The target is a DUF2283 domain-containing protein from Nocardia: MNPDLIDYVTWDDQHNVAYLALRQNTAGPRYAARTLPVQDSTDNEVVAALDFGADGELIGIELLRADSQLSAALKAKARTASETE

Our starting binder is a nanobody, numbered sequentially along its chain: EVQLVESGGGLVQPGGSLRLSCAASGFTGSSGLMSWVRQAPGKGLEWVADIHYYGPKTYYVDSVKGRFTISRDNAKKSLYLQMNSLRAEDTAVYYCARRSVQVLRRNYYDHRGQGTLVTVSS

Structure prediction before any mutation:
């Protein structure tokens, strides 16, 4: 079985946000040391954010227009917060 | 080291207003949802309002819609709750809290301040 490069996907459809957690090769807590926002040049709104670890590696991607930004395959993989309550 | 410090609570009459502030420090490289939650005497935590660190959209529990406004100032690393038309049932300790978008679980907050007391009484 090939390793999945996306460790997990969360999708909060109430807030229209999602998180793509990339597979890490280290155990332990997943913490961003630096986050860089991504703006859409047509309206200057932040539409995503890139999370980098302490060593500079990309560890995750936050999507702020999740319903339009997630492919059907990523939606199928996603875990939703509402399903735990 | 993440720290959240709430301020602005006090005693106010029904119909009055208060503005709560939350000073955040130690957040490096994180976004996510910032929240106000409250705990009335003898009750559990109640979610009040959310705002995403970068996004413009705000969310409120129905009982405060139209009366409370959450806002943020990212340059000052601050979160605010403007509370208008206060009612006796708004009496509670108010907490500023962070919920990471990596863990989207109801009532899960990875950081919370010490709280600020709001008392609404005649």
């Amino acid at each position: 079985m090939n390793p999945d490069l996306i460790d997990y996907v969360t999708w909060d459809d109430q807030h229209n946000v999602a998180y793509l957690a990339l597979r890490q090769n280290t155990a332990g807590p997943r913490y961003a040391a630096r986050t860089l926002p991504v703006q859409d040049s047509t309206d200057n709104e932040v539409v995503a954010a890139l999370d980098f670890g302490a060593d500079g590696e990309l560890i995750g991607i936050e999507l702020l227009r999740a319903d339009s930004q997630l492919s059907a395959a990523l939606k199928a993989k996603a875990r939703t917060a509402s399903e735990t309550e | 080291e993440v720290q959240l410090v709430e301020s602005g609570g006090g005693l106010v009459q029904p119909g009055g207003s208060l503005r709560l502030s939350c000073a955040a420090s130690g957040f490096t490289g994180s976004s996510g949802l910032m929240s106000w939650v409250r705990q009335a005497p003898g009750k559990g935590l109640e979610w009040v309002a959310d705002i995403h660190y970068y996004g413009p959209k705000t969310y409120y529990v129905d009982s405060v819609k139209g009366r409370f406004t959450i806002s943020r100032d990212n340059a000052k690393k601050s979160l605010y709750l403007q509370m208008n038309s206060l009612r006796a049932e708004d009496t509670a300790v108010y907490y500023c809290a962070r919920r990471s978008v990596q863990v989207l679980r109801r009532n899960y907050y990875d950081h919370r301040g010490q709280g600020t007391l709001v008392t609404v009484s005649s």

All structures and binding effects here are computed rather than measured, so they may be mistaken.

We begin with phenylalanine in place of Thr28, a residue in the binder's CDR1 that only grazes the target's Ala32 and Ala33. This variant shows unchanged predicted binding. The ring merely brushes target Tyr31, apparently finding little to grip, so we keep the parent sequence, our best design so far.

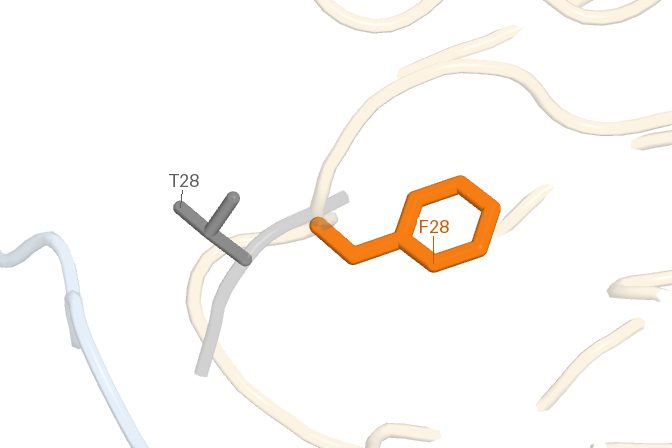
Phenylalanine (orange) in place of Thr28 (gray), with the old binder overlaid on the new pose and no target residue (otherwise blue) near enough to draw. Each close-up shows one of several predicted models, with close polar atoms joined by dashes; the text goes by what most predictions agree on, which may be fewer bonds.

Next come glycine in place of Leu33, leucine in place of Asp50 and methionine in place of Gln102, one in each CDR. Leu33 and Asp50 both contact target His15, the aspartate with a hydrogen bond, while Gln102 rests against target Tyr19. The prediction is weaker binding than the parent's. No reliable pose emerges; stripping two partners from His15 could be responsible, but we cannot separate the substitutions.

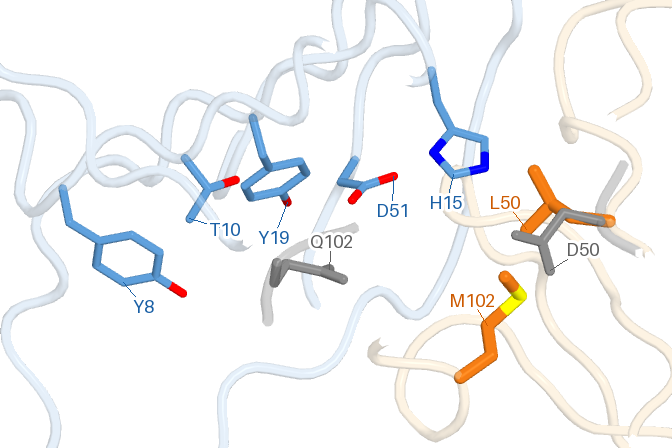
Methionine in place of Gln102 and leucine in place of Asp50, overlaid on the earlier pose near target His15 and Tyr19.

Now take phenylalanine in place of Leu33, that same neighbor of target His15, on its own. With it, the binder is predicted to outbind the parent sequence. The ring reaches both His15 and Val17 of the target, probably covering this patch more fully than leucine can. We carry it forward.

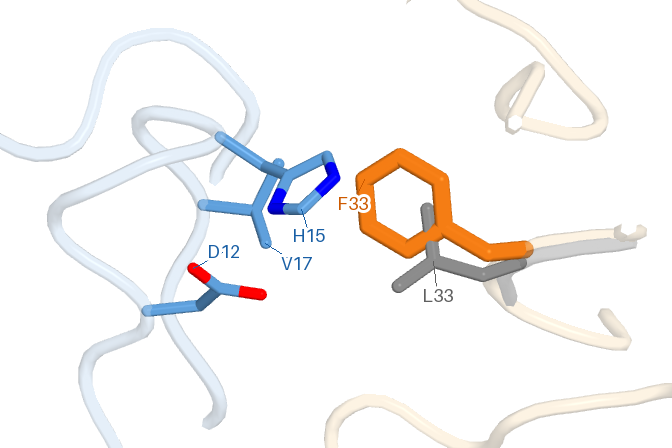
Phenylalanine in place of Leu33, with target Asp12, His15 and Val17.

The next step puts threonine in place of Ser31, a CDR1 residue currently without a stable target contact. The variant shows no change in computed binding. Threonine finds no lasting partner either, and serine stays.

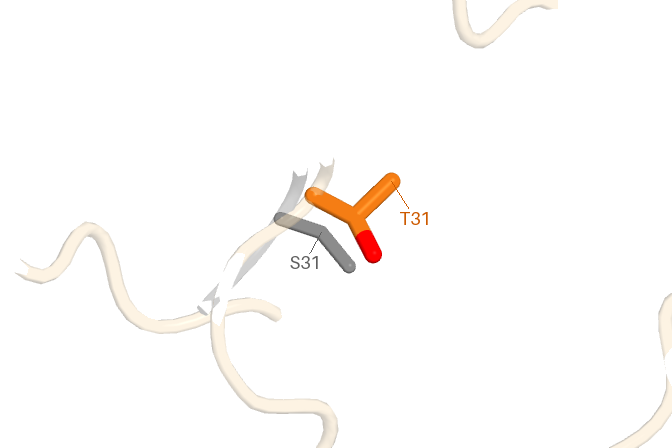
Threonine in place of Ser31.

Then we have serine in place of Phe33, tryptophan in place of Gln102 and phenylalanine in place of Leu104. On the target, the outgoing residues touch, respectively, His15 and Val17, Tyr19, and a patch including Thr10 through Asp12. The computed verdict is weakened binding. There is no trustworthy pose, though losing the ring at 33 or crowding CDR3 could explain it.

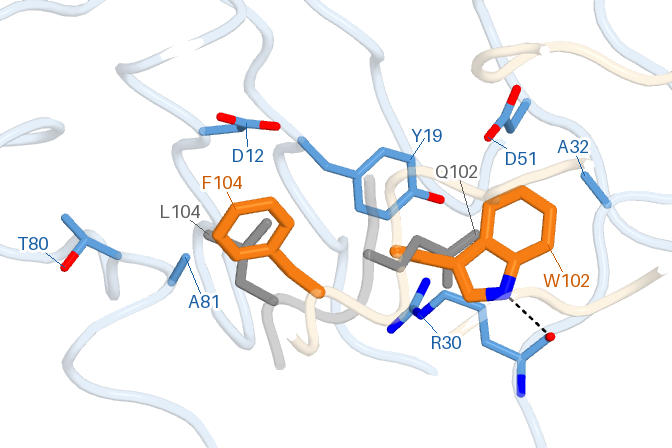
Phenylalanine in place of Leu104 and tryptophan in place of Gln102, near target Asp12, Tyr19 and Arg30.

Consider isoleucine in place of Thr28, tyrosine in place of Phe33 and asparagine in place of Arg99. Here Thr28 hydrogen-bonds to the backbone of target Ala32, Phe33 covers target His15 and Val17, and Arg99 in CDR3 forms a salt bridge with target Asp12. With these, the binder is expected to underperform the parent. Losing the charge pair is one plausible cause, but no dependable structure confirms it.

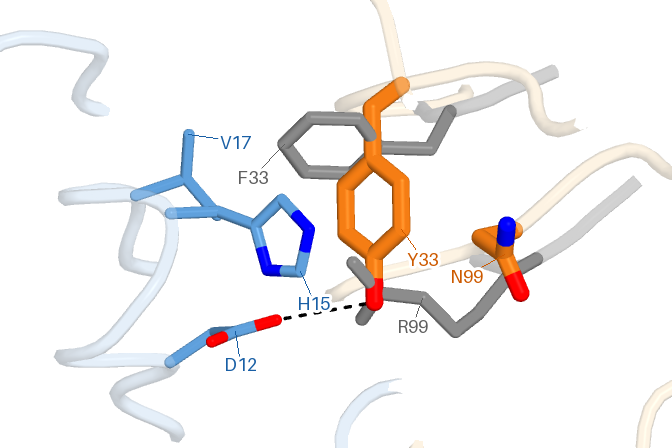
Tyrosine in place of Phe33 and asparagine in place of Arg99, with target Asp12, His15 and Val17.

Next are tyrosine in place of Ser30, serine in place of Val101 and glutamate in place of Leu104. Ser30 bonds through its backbone to target Thr35, Val101 lies against target Val17, Tyr19 and Glu62, and Leu104 meets target Thr10 through Asp12, Thr80 and Ala81. This variant shows far better predicted binding and becomes the parent sequence.

Tyr30 keeps the backbone bond, and Glu104 contacts target Arg79 and Ser82. Ser101 retains valine's backbone bond to target Thr10 and adds a hydrogen bond to target Glu62. A hydroxyl plausibly suits that carboxylate better than a methyl does, but the credit belongs to the three substitutions together.

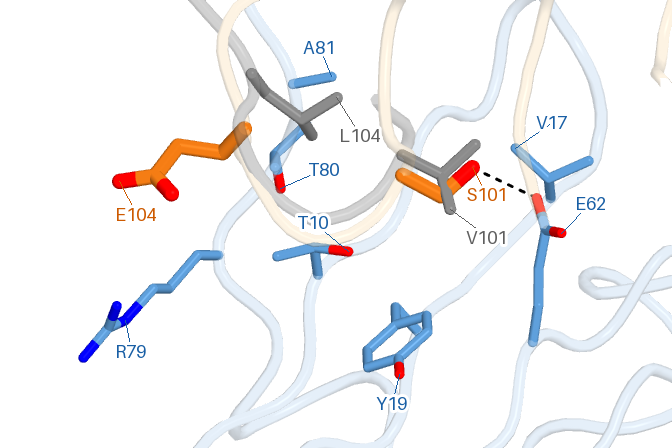
Glutamate in place of Leu104 and serine in place of Val101, near target Thr10, Tyr19, Glu62 and Arg79.

We return to threonine in place of Ser31, now that the serine touches and hydrogen-bonds to target Glu62. The prediction is no change from the parent. Threonine keeps the bond and also meets target Thr35 and Ala49, so an extra methyl seems to fit without helping. We retain serine.

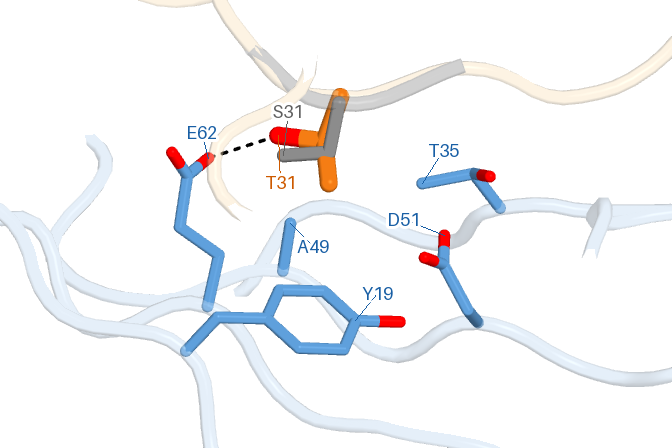
Threonine in place of Ser31, with target Thr35, Ala49 and Glu62.

Now take histidine in place of Ser31, serine in place of Tyr59 and tyrosine in place of Arg106. Ser31 bonds to target Glu62, Tyr59 in CDR2 holds target His15, and Arg106 in CDR3 forms salt bridges with target Asp12, Asp13 and Glu83. With these, the binder is predicted to fall far below the parent. The pose shifts: His31 trades Glu62 for target Thr35, Ser59 bonds to target Gln14, and Tyr106 has no steady partner. Crowding at 31 may contribute, though this step does not isolate it.

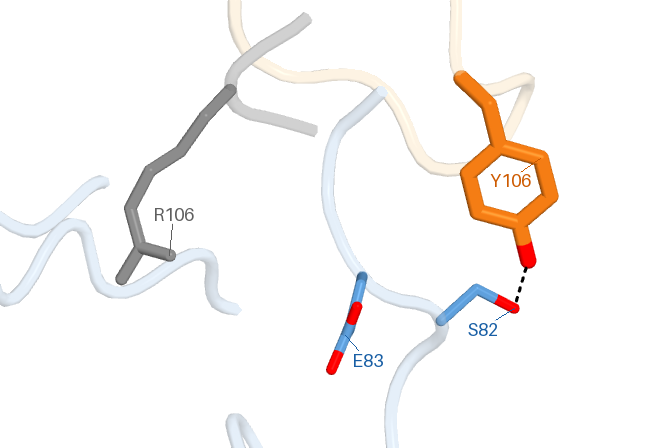
Tyrosine in place of Arg106, with the old binder overlaid on the new pose, near target Ser82 and Glu83.

Next is asparagine in place of Arg105, which leans on the target's terminal Glu85. The variant shows about the same modelled binding and is set aside. Asparagine only skims the target's tail, suggesting that this contact matters little.

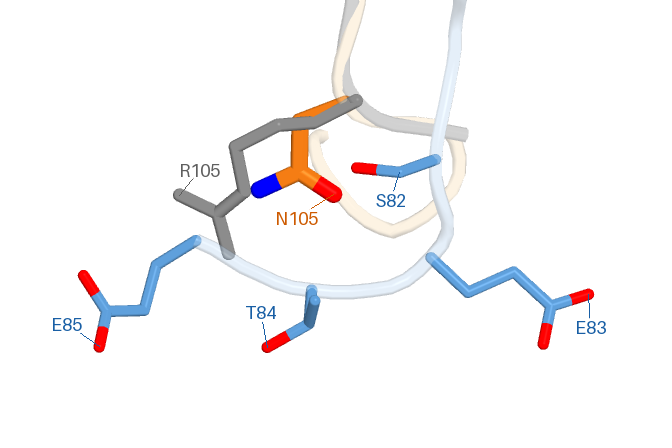
Asparagine in place of Arg105, with target Ser82 through Glu85.

What about valine in place of Gln102? The glutamine lies against target Tyr19 and Arg30, and its backbone bonds to target Tyr8. The computed verdict is greatly weakened binding. Valine touches target Tyr31 instead, and the binder shifts, losing contacts in CDR1 and CDR2. A short, branched side chain probably cannot reproduce glutamine's reach and polarity.

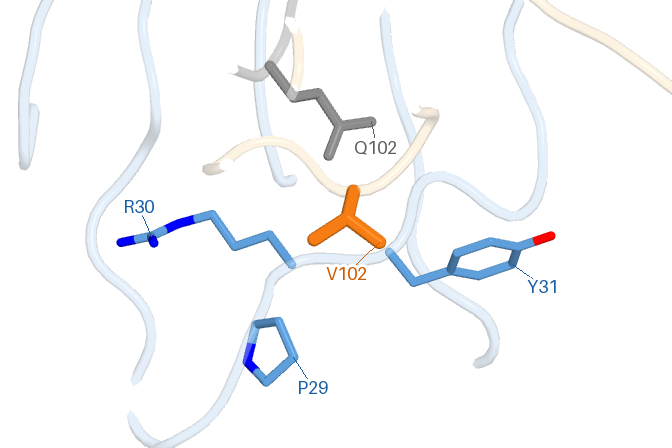
Valine in place of Gln102, with the old binder overlaid on the new pose, near target Pro29, Arg30 and Tyr31.

Then comes lysine in place of Arg106, the partner of target Asp12, Asp13 and Glu83. With lysine, the binder is predicted to match the parent, which we keep. Yet lysine holds no steady contact, so those salt bridges likely contribute less than their appearance suggests.

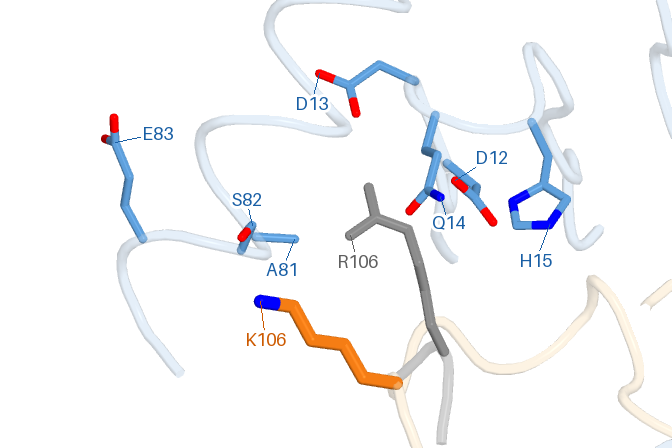
Lysine in place of Arg106, with target Asp12, Asp13 and Glu83.

The next step combines arginine in place of Gly32, leucine in place of Tyr54 and glutamate in place of Asn107. Gly32 bonds through its backbone to target Glu62, Tyr54 in CDR2 covers target Thr35, Pro37, Val46 and Ala49, and Asn107 bonds to the backbone of target Glu83. The variant shows much poorer predicted binding. Without a credible pose, we can only suspect added bulk at 32 or lost aromatic packing at 54.

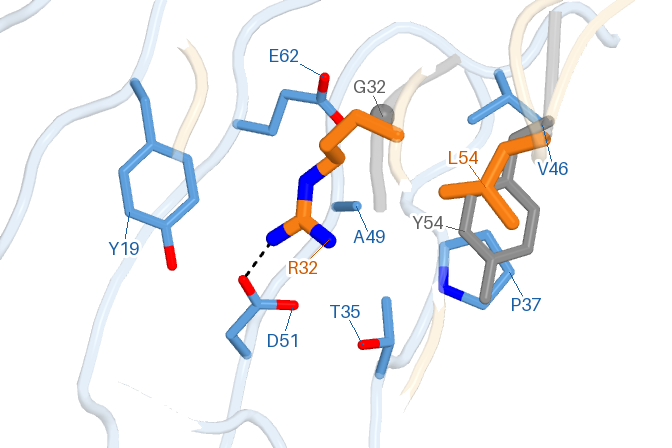
Leucine in place of Tyr54 and arginine in place of Gly32, near target Pro37, Val46 and Glu62.

Now we have glycine in place of Glu104, which touches target Arg79 and pairs backbone to backbone with target Ser82. The prediction is unchanged binding, and glutamate stays. Glycine hardly reaches target Thr10 and Ala81, so this side chain looks dispensable.

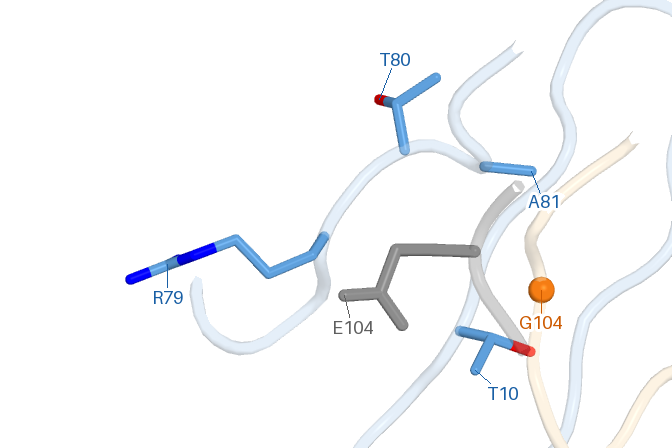
Glycine in place of Glu104, with target Thr10, Arg79 and Ala81.

Consider phenylalanine in place of Ser31, the hydrogen-bond partner of target Glu62. With it, the binder is expected to trail the parent by a wide margin. The ring just grazes target Thr35, the pose moves, and binder Ser101 loses its bond to target Thr10. Since threonine is tolerated, this site probably needs something small and polar.

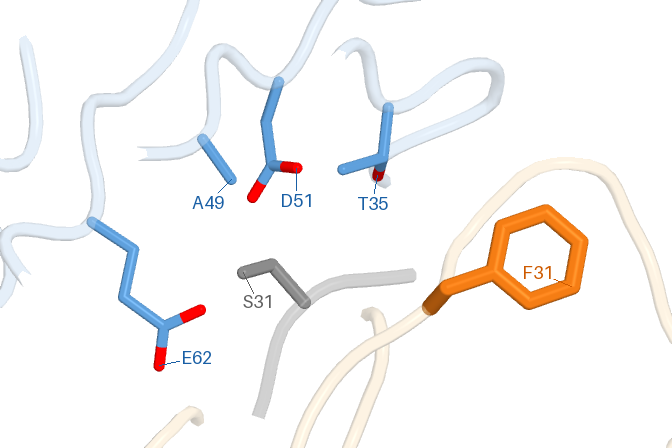
Phenylalanine in place of Ser31, with target Thr35, Asp51 and Glu62.

Next is aspartate in place of Ser101, which bonds to target Thr10 and Glu62 and rests against target Tyr19. This variant shows far poorer computed binding. No convincing pose results, but a negative charge beside Glu62 would likely replace a hydrogen bond with repulsion.

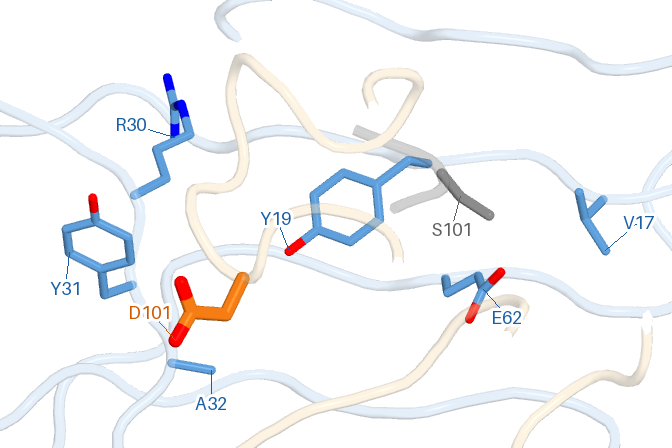
Aspartate in place of Ser101, overlaid on the earlier pose near target Tyr19 and Glu62.

Over in CDR2, take serine in place of Pro56, which scarcely touches target Glu45. The prediction is improved binding, and we carry serine forward. It hydrogen-bonds to Glu45, something proline cannot do, and that probably explains the gain, although a freer backbone may also help. Binder Ser31 meanwhile switches its hydrogen bond from target Glu62 to Asp51.

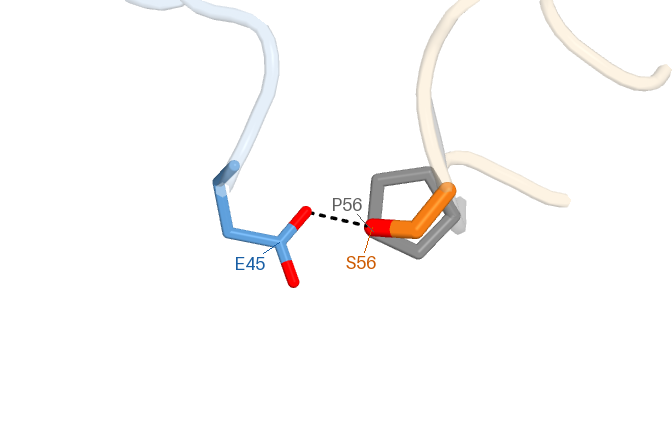
Serine in place of Pro56, with target Glu45.

Then comes serine in place of Glu104, which in this parent lies against target Thr10 and Trp11 and bonds to the latter's backbone. With serine, the binder is predicted to equal the parent, so glutamate remains. Serine touches Thr10 and bonds to target Glu85, again suggesting a permissive position.

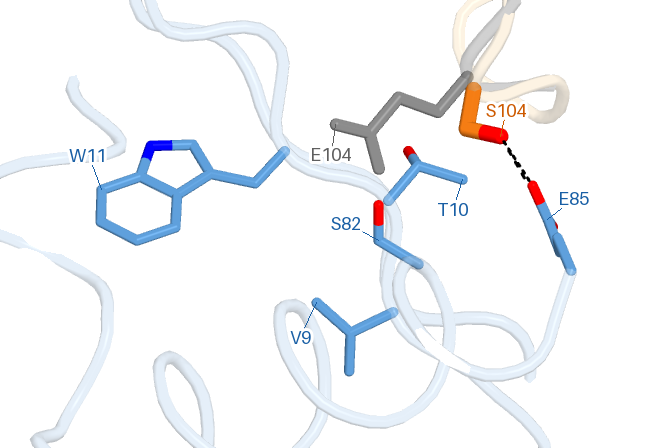
Serine in place of Glu104, with target Thr10, Trp11 and Glu85.

The best design overall thus carries Tyr30, Phe33, Ser56, Ser101 and Glu104. It has a confidently modelled interface and is predicted to bind far better than our starting nanobody.

Here is its sequence: EVQLVESGGGLVQPGGSLRLSCAASGFTGYSGFMSWVRQAPGKGLEWVADIHYYGSKTYYVDSVKGRFTISRDNAKKSLYLQMNSLRAEDTAVYYCARRSSQVERRNYYDHRGQGTLVTVSS

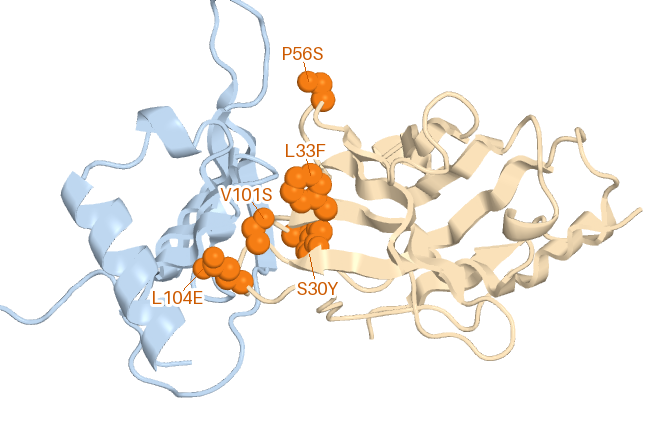
The final complex, with the target pale blue, the binder pale orange and the substituted side chains as orange spheres.

So what does this target want? The predictions favor phenylalanine at binder position 33, over target His15 and Val17, and small hydroxyl side chains facing the target's acids: serine at 56 for Glu45, serine at 101 for Glu62, and serine or threonine at 31 near Asp51 and Glu62. They also favor keeping Gln102 against target Tyr19 and Arg30. The binder's Asp50, His52, Tyr54, Lys57, Tyr59 and Arg99 support the modelled interface, though none is tested alone.

The things to avoid are bulk at 31, negative charge at 101 and a short, branched residue at 102. Single substitutions at binder positions 104 through 106, near the target's tail, make little predicted difference, however attractive their contacts look.